# Mutating a minibinder against the YjbR protein

YjbR target sequence: MTSPGDVPSELLDRLRPICLALPEAYEEPAWVGVRWRIRQRTFAHVLTVDPDHQMAYARAAGTDEPVCVLTFRSPVDEVHALVAQGDPFFKPDWGADVLGMVVEEATDWDEVGELLTESYCLLAPKKLMAQVAAPAEQPAPGRPARA

Starting binder sequence: PSEEYRKILELIEEIRRIFEENNPSNGEVREIAAKLYDAIEKAFEKGLISKDEARELLRQVRRLKRAFIKN

A model of the two together, with the target as the first chain:
Amino acid sequence: MTSPGDVPSELLDRLRPICLALPEAYEEPAWVGVRWRIRQRTFAHVLTVDPDHQMAYARAAGTDEPVCVLTFRSPVDEVHALVAQGDPFFKPDWGADVLGMVVEEATDWDEVGELLTESYCLLAPKKLMAQVAAPAEQPAPGRPARA
Amino acid sequence: PSEEYRKILELIEEIRRIFEENNPSNGEVREIAAKLYDAIEKAFEKGLISKDEARELLRQVRRLKRAFIKN
């Protein structure tokens, strides 16, 4: 069931396995959208941006239409490199290590998994970071050889 | 893939081998990763690599960091 501002269930079905696989991560509703947290720090937040009600998000994403966005943490040097790429990345202005990404069903969810794992690791206690699974999949250049 | 993409990818793989042999500090890993991010950004801005190529190289640098950053 979707209402204005709700995140499509198809996107939540992609994000939940990624986020909740991380040690001690938990999900809770945000005042808009859904967030995933570790030790009361938010490492991922997904929302549907309504340009009339989330104007800062809409401005940062460069949209005048509703879109679903994911925000998370990333090292500042990576933020710069990804923002230089342009779409789907954008720079929210409320934290040097905050990065935004427009998401849809066709989004590269393996890349999202890697980005959110890194966000989690910037915020999690070292003991929990040690429990995070090692990098597993790496698409071959050009055409991924993923099994 | 473009010639510049292959050169940067080969550099990342060479750095991985060096890291495997030398057990770098977290600071050393982060410093090298920052230089790689900058090089990829500049290659993309100059049109030497495509958007998809730059995205894949950034992914490889992220994976390099995760493999060698210690808790």
């Amino acid at each position: 069931m979707t209402s204005p501002g709700d995140v499509p269930s198809e996107l939540l079905d992609r994000l939940r396995p990624i986020c909740l696989a991380l040690p001690e991560a938990y999900e809770e509703p945000a005042w808009v959208g859904v967030r995933w947290r570790i030790r009361q720090r938010t490492f991922a937040h997904v929302l549907t941006v309504d340009p009339d009600h989330q104007m800062a998000y809409a401005r940062a994403a460069g949209t005048d239409e509703p879109v679903c966005v994911l925000t998370f943490r990333s090292p500042v040097d990576e933020v710069h490199a990804l923002v230089a790429q342009g779409d789907p990345f954008f720079k929210p202005d409320w934290g040097a290590d905050v990065l935004g990404m427009v998401v849809e069903e066709a989004t590269d969810w393996d890349e999202v998994g890697e980005l959110l794992t890194e966000s989690y690791c910037l915020l999690a206690p070292k003991k929990l970071m040690a429990q995070v699974a090692a990098p597993a999949e790496q698409p071959a250049p050009g055409r991924p050889a993923r099994a | 893939p473009s010639e510049e993409y292959r050169k940067i990818l080969e550099l990342i793989e060479e750095i991985r081998r060096i890291f495997e042999e030398n057990n770098p500090s977290n600071g050393e890993v982060r410093e090298i990763a920052a230089k790689l991010y900058d090089a990829i950004e500049k290659a993309f801005e100059k049109g030497l690599i495509s958007k998809d190529e730059a995205r894949e190289l950034l992914r490889q640098v992220r994976r390099l960091k995760r493999a060698f950053i210690k808790n």

All structures and outcomes here are computed predictions rather than measurements, so real binding may differ.

## Candidate 1: R59Y

Once R59Y is in the sequence, predicted affinity is lower than for the starting design. Arg59, on the binder's third helix, forms salt bridges with target Asp108 and Glu114 and lies against Glu111. The tyrosine cannot be placed reliably, but it is neutral, so losing a positive charge beside this acidic patch is the likely cost.

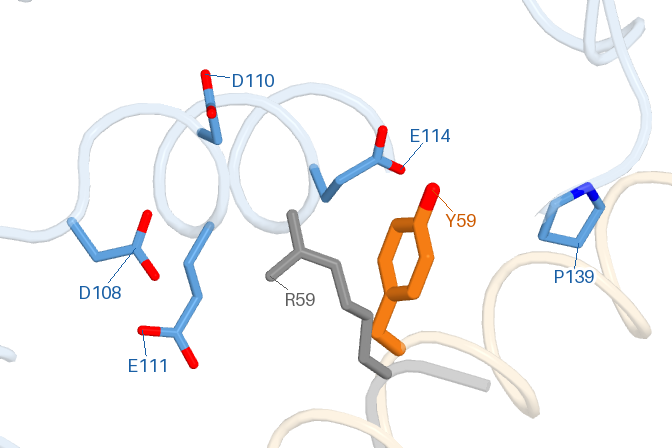
R59Y near target Asp108, Glu111 and Glu114, with the old side chain in gray, the new one in orange and target residues in blue. Throughout, dashed lines are the polar contacts of just the one model drawn; a bond that most other predictions lack is treated as absent in the text.

## Candidate 2: K51L+R62H

The K51L+R62H binder is predicted to be far looser than the starting design. Both positions are on helix 3. Binder Lys51 touches target Gln85 and hydrogen-bonds to the Asp87 backbone, while binder Arg62 pairs with target Glu78 and Glu114 and rests on Leu115 and Glu118.

Neither replacement has a trustworthy modelled position. Leucine's side chain cannot hydrogen-bond, and histidine is shorter than arginine and mostly neutral, so either could be responsible.

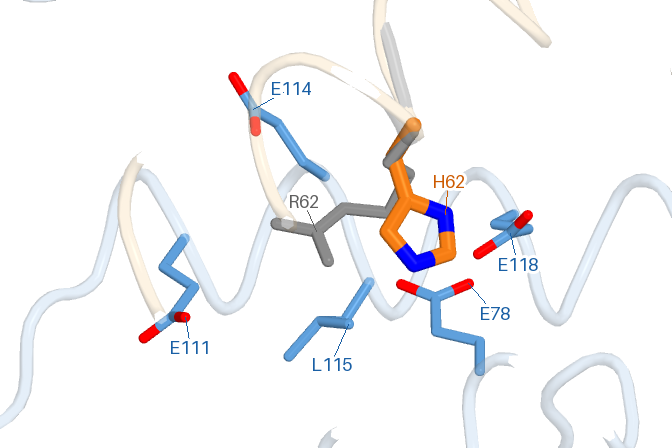
R62H, with the variant overlaid on the earlier pose, near target Glu78, Glu114 and Glu118.

## Candidate 3: L9I+R59M

The L9I+R59M variant is expected to bind less tightly than the starting design. Binder Met59 still touches target Glu114 but cannot make arginine's salt bridges. On helix 1, Leu9 only grazes target Pro141, and Ile9 has no consistent contact. The lost charge seems the likelier cause, in line with R59Y, though the mutations are not separated here.

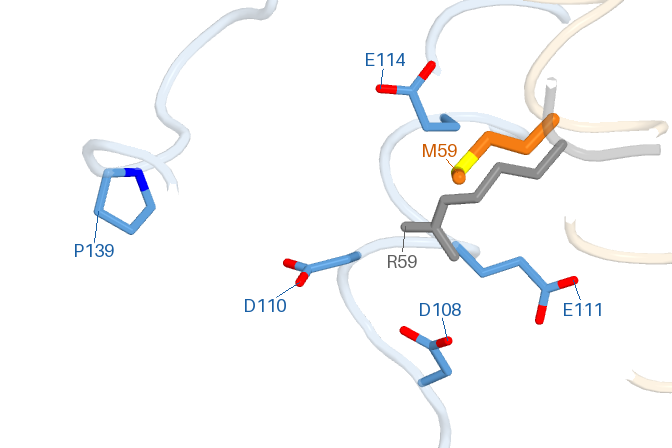
R59M beside target Asp108, Glu111 and Glu114.

## Candidate 4: R55H+R66L

For R55H+R66L, predicted binding is higher than for the starting design. On helix 3, Arg55 lies against target Pro88 and Phe89 and forms a salt bridge with Glu111. His55 instead hydrogen-bonds to Glu111 and makes a backbone hydrogen bond with target Gln85. Further along, binder Arg66 touches target Thr117 and Pro135, whereas Leu66 sits against Glu114, Glu118 and Pro135. Leucine plausibly suits the proline ring and the glutamates' carbon stems.

Elsewhere, binder Glu41 gains a hydrogen bond to target His80, binder Arg62 gains a salt bridge to target Glu111, and binder Phe44 eases off target Gln85. Neither mutation can take the credit alone, and both carry forward in the best design so far.

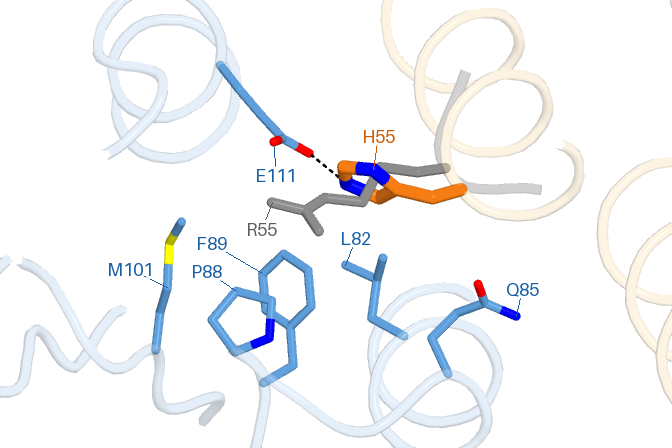
R55H among target Gln85, Pro88, Phe89 and Glu111.

## Candidate 5: L66V

If you make L66V in the best design so far, predicted binding goes down. Valine holds none of leucine's contacts with target Glu114, Glu118 and Pro135. The binder also loses contacts with target Ala140 and Pro141, while gaining others at Gln85 and Met129. Valine is shorter and branches next to the backbone, which probably limits its reach and suits the helix less well. Leu66 stays.

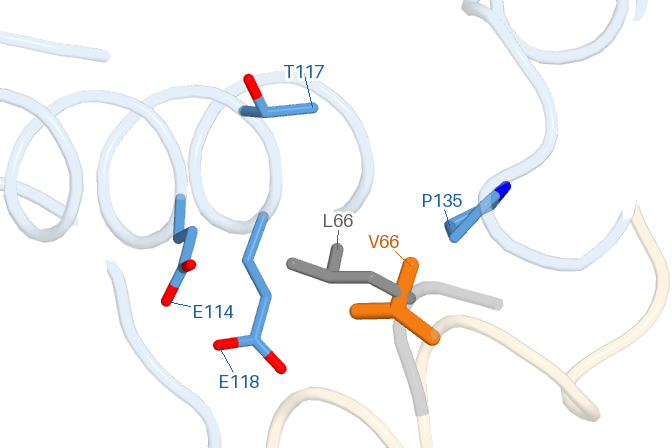
L66V facing target Glu114, Glu118 and Pro135.

## Candidate 6: R63K+K65E

R63K+K65E is predicted to be strongly affinity-reducing. In the best design so far, helix 3 uses Arg63 for a salt bridge to target Glu114, and Lys65 for bridges to target Glu78 and Glu118. The placement of the new side chains is uncertain. R63K preserves the charge, while K65E puts an acid beside acids, so repulsion is the natural suspect, although the pair cannot prove it.

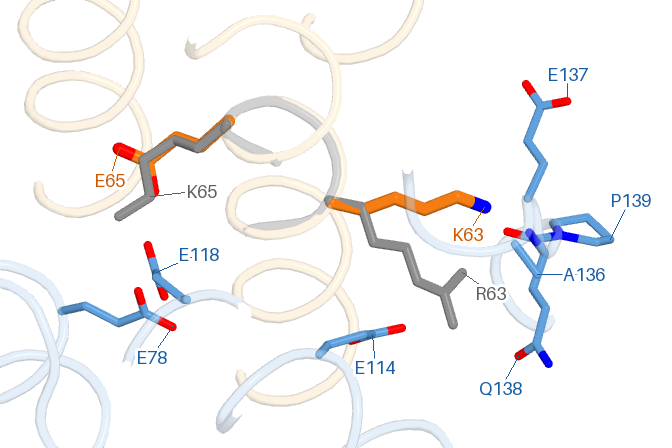
R63K+K65E, with the variant overlaid on the earlier pose, near target Glu78, Glu114 and Glu118.

## Candidate 7: F44R+L66R

With F44R+L66R in the sequence, computed affinity is much lower. Phe44, on helix 2, only brushes target Ala84 and Gln85, and Arg44 hydrogen-bonds to Gln85. Binder Arg66 keeps target Pro135 but gives up leucine's packing against Glu114 and Glu118. The hydrogen bond from binder Glu41 to target His80 also disappears.

Losing Leu66 may explain part of the drop. Evidently, extra positive charge does not automatically help against an acidic surface.

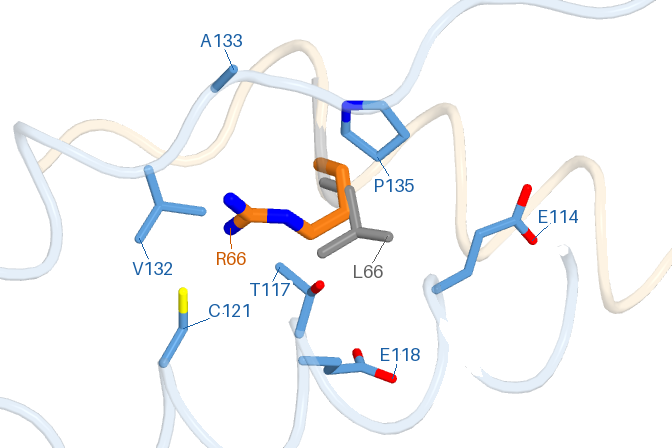
L66R near target Glu114, Glu118 and Pro135.

## Candidate 8: E41N+L58F

E41N+L58F gives a binder modelled as far looser than the best design so far. On helix 2, Asn41 trades glutamate's hydrogen bond to target His80 for contact with Ala81. On helix 3, Phe58 keeps leucine's contacts with target Ala81 and Gln85 and adds Leu82. These contacts do not explain such a large drop, though the bulkier ring may fit poorly between the helices.

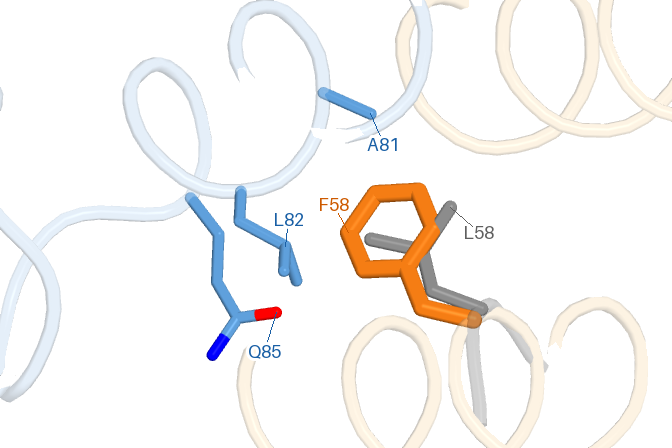
L58F against target Ala81, Leu82 and Gln85.

## Candidate 9: E41L

The E41L variant is predicted to bind about as tightly as the best design so far, and is not kept. Like Asn41, binder Leu41 touches target Ala81 and loses the hydrogen bond to His80. That bond therefore looks dispensable, which points toward L58F as the problem in the previous candidate without fully clearing asparagine.

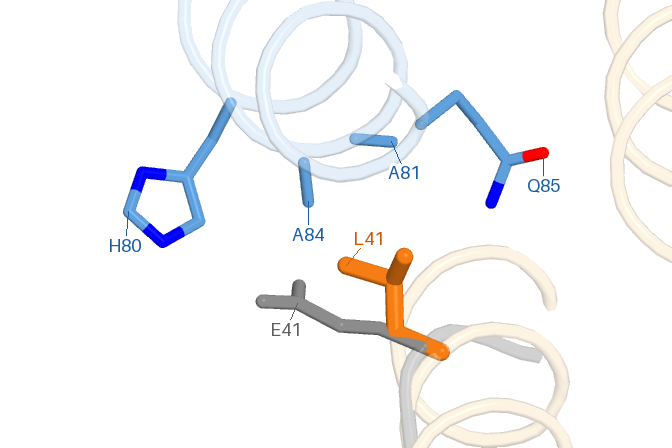
E41L near target His80, Ala81 and Ala84.

## Candidate 10: A34V

For A34V, computed binding is steady. Ala34, on helix 2, scarcely reaches target Asp77, and valine makes fuller contact. Meanwhile, other binder contacts with target Ala81, Ala140 and Pro141 slip away. A little more hydrocarbon against a charged aspartate probably offers little, and Ala34 stays.

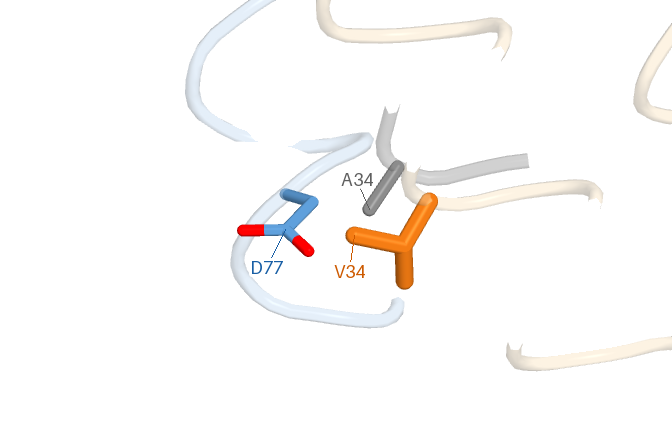
A34V next to target Asp77.

## Candidate 11: R59N

If you make R59N, expected binding goes down. Binder Asn59 touches target Glu111 but loses the salt bridges to Asp108 and Glu114. The binder also shifts on the target, dropping contacts with Ala140 and Pro141 there. Aromatic, aliphatic and polar replacements for Arg59 have now all appeared in poorer candidates, suggesting that this site needs arginine's charge and reach.

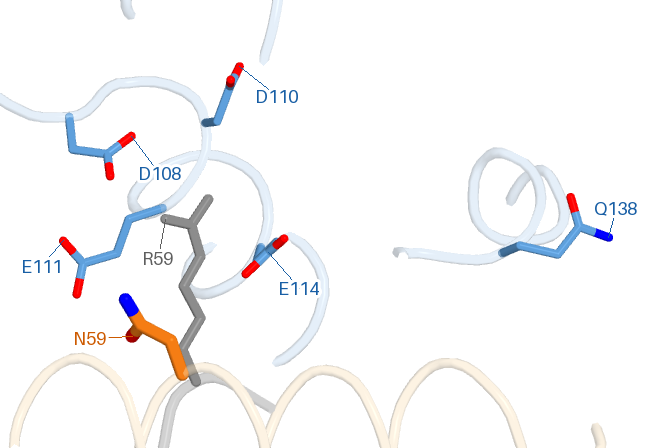
R59N beside target Asp108, Glu111 and Glu114.

## Candidate 12: Y5F

Y5F is affinity-neutral in the prediction and is not carried forward. Tyr5, on helix 1, hydrogen-bonds to the backbone of target Pro141. Phenylalanine lacks the hydroxyl and makes no lasting contact, and binder Leu9, Glu56 and Gln60 also let go of target Ala140 or Pro141. This stretch near the target's C-terminus therefore seems to contribute little, so losing it probably does not explain the L66V and R59N results.

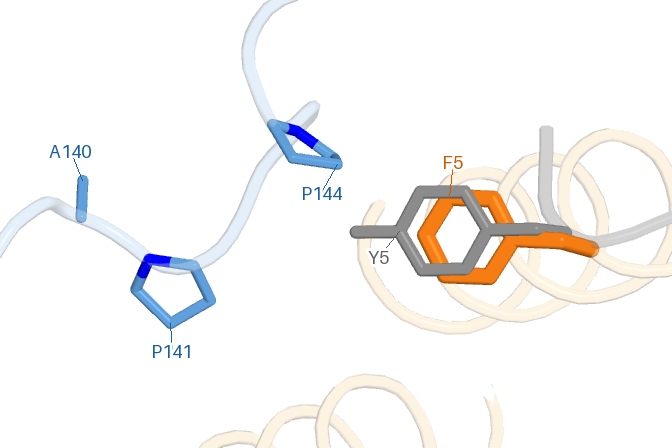
Y5F near target Ala140, Pro141 and Pro144.

## Candidate 13: H55F

Once H55F is in place, predicted affinity is far lower. Binder Phe55 lies against target Leu82, Gln85, Asp87 and Phe89, but histidine's hydrogen bonds with Gln85 and Glu111 are gone. Both arginine and histidine offer target Glu111 a polar partner, which phenylalanine cannot do. The added packing apparently fails to make up for that, and His55 stays.

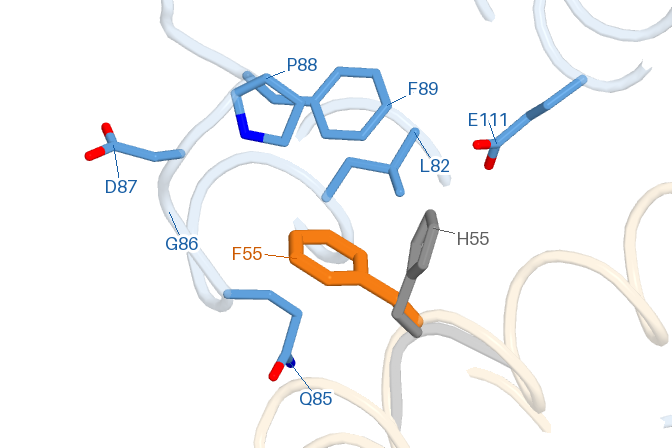
H55F among target Leu82, Gln85, Phe89 and Glu111.

## Candidate 14: Y37W

The Y37W binder is predicted to be far tighter than the best design so far. Tyr37, on helix 2, rests on target Asp77, Glu78 and Ala81 and hydrogen-bonds to Glu78. Trp37 covers Asp77 and Glu78 and extends to target Pro75. Its larger ring probably gives a better fit, as aromatic faces often sit well against proline.

The gain comes despite losing tyrosine's hydrogen bond and the salt bridge from binder Lys65 to target Glu78. Binder Glu41 also swaps its bond to target His80 for contact with Ala81. Y37W carries forward.

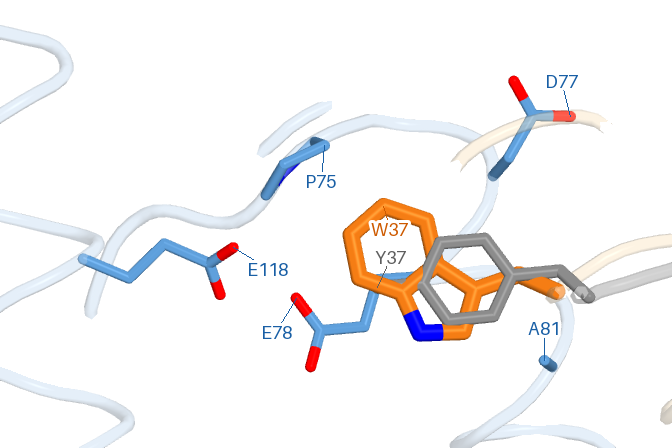
Y37W against target Pro75, Asp77 and Glu78.

## Candidate 15: K70L

The K70L variant is expected to bind more tightly than the best design so far. Lys70, in the loop after helix 3, only skims target Met129. Leu70 settles against target Cys121, Val132 and Ala134. These largely nonpolar residues likely suit leucine better than a charged lysine, and K70L is kept.

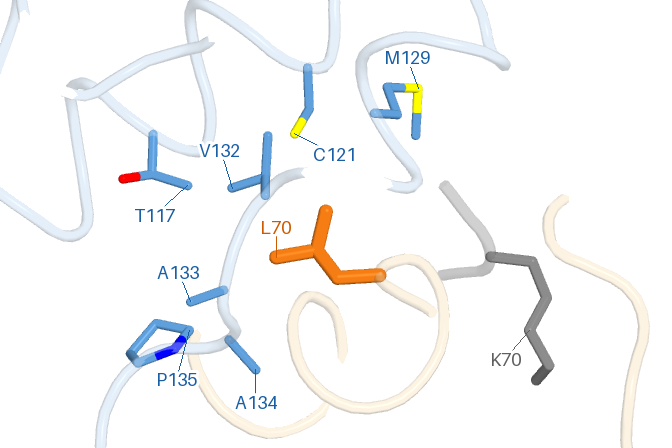
K70L, with the old binder overlaid on the new pose, near target Cys121, Val132 and Ala134.

## Candidate 16: L66I

For L66I, predicted binding is lower. In the best design so far, Leu66 touches target Glu118 and Pro135, whereas Ile66 touches only Glu114. Binder Arg62 and Lys65 also lose their packing against target Glu118. Isoleucine matches leucine in size but branches near the backbone like valine, so shape seems to matter here beyond hydrophobicity. Leu66 stays.

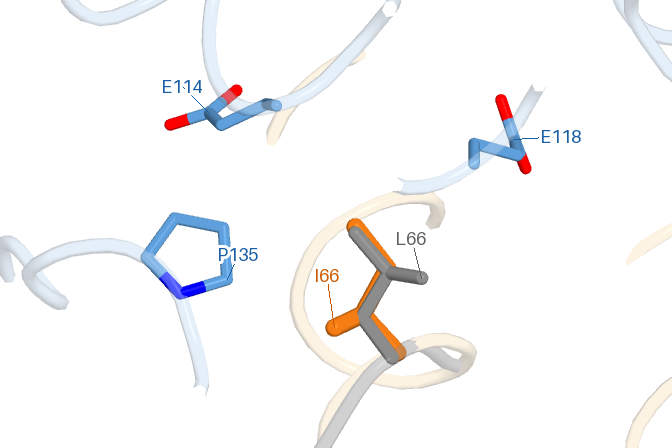
L66I facing target Glu114, Glu118 and Pro135.

## What YjbR wants from a binder

The best design overall is Y37W+R55H+R66L+K70L. It has a confidently modelled interface and is predicted to bind far better than the starting design.

Final binder sequence: PSEEYRKILELIEEIRRIFEENNPSNGEVREIAAKLWDAIEKAFEKGLISKDEAHELLRQVRRLKLAFILN

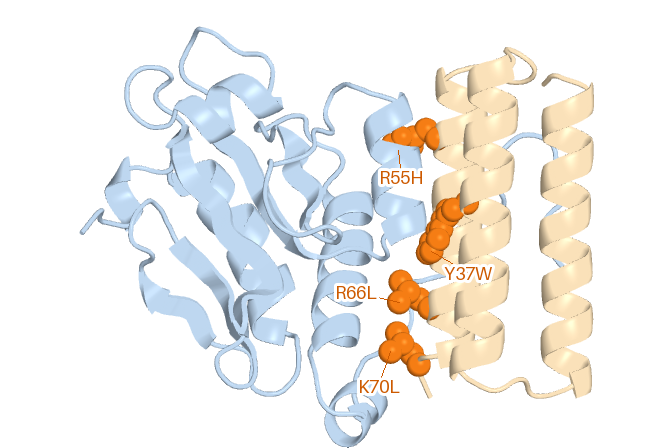
The final complex, with the target in pale blue, the binder in pale orange and side chains that differ from the start as orange spheres.

The predictions favor long, positive side chains on helix 3, facing target Glu78, Asp108, Glu111, Glu114 and Glu118. The evidence is clearest for binder Arg59, while Arg62, Arg63 and Lys65 are supported only by their contacts and by paired mutations. At binder position 55, they favor a hydrogen-bonding partner for target Glu111, such as histidine.

Around that charged center, they favor well-shaped packing: binder Trp37 against target Pro75, Asp77 and Glu78, binder Leu66 against target Glu118 and Pro135, and binder Leu70 against target Cys121, Val132 and Ala134. Binder positions 5, 34 and 41 tolerate the single mutations tried, without gaining from them.

In the binder, the predictions argue against neutral residues at 59, phenylalanine at 55, and valine or isoleucine at 66. An acid at 65, histidine at 62 and a bulky ring at 58 also look worth avoiding, though each appears only alongside another mutation.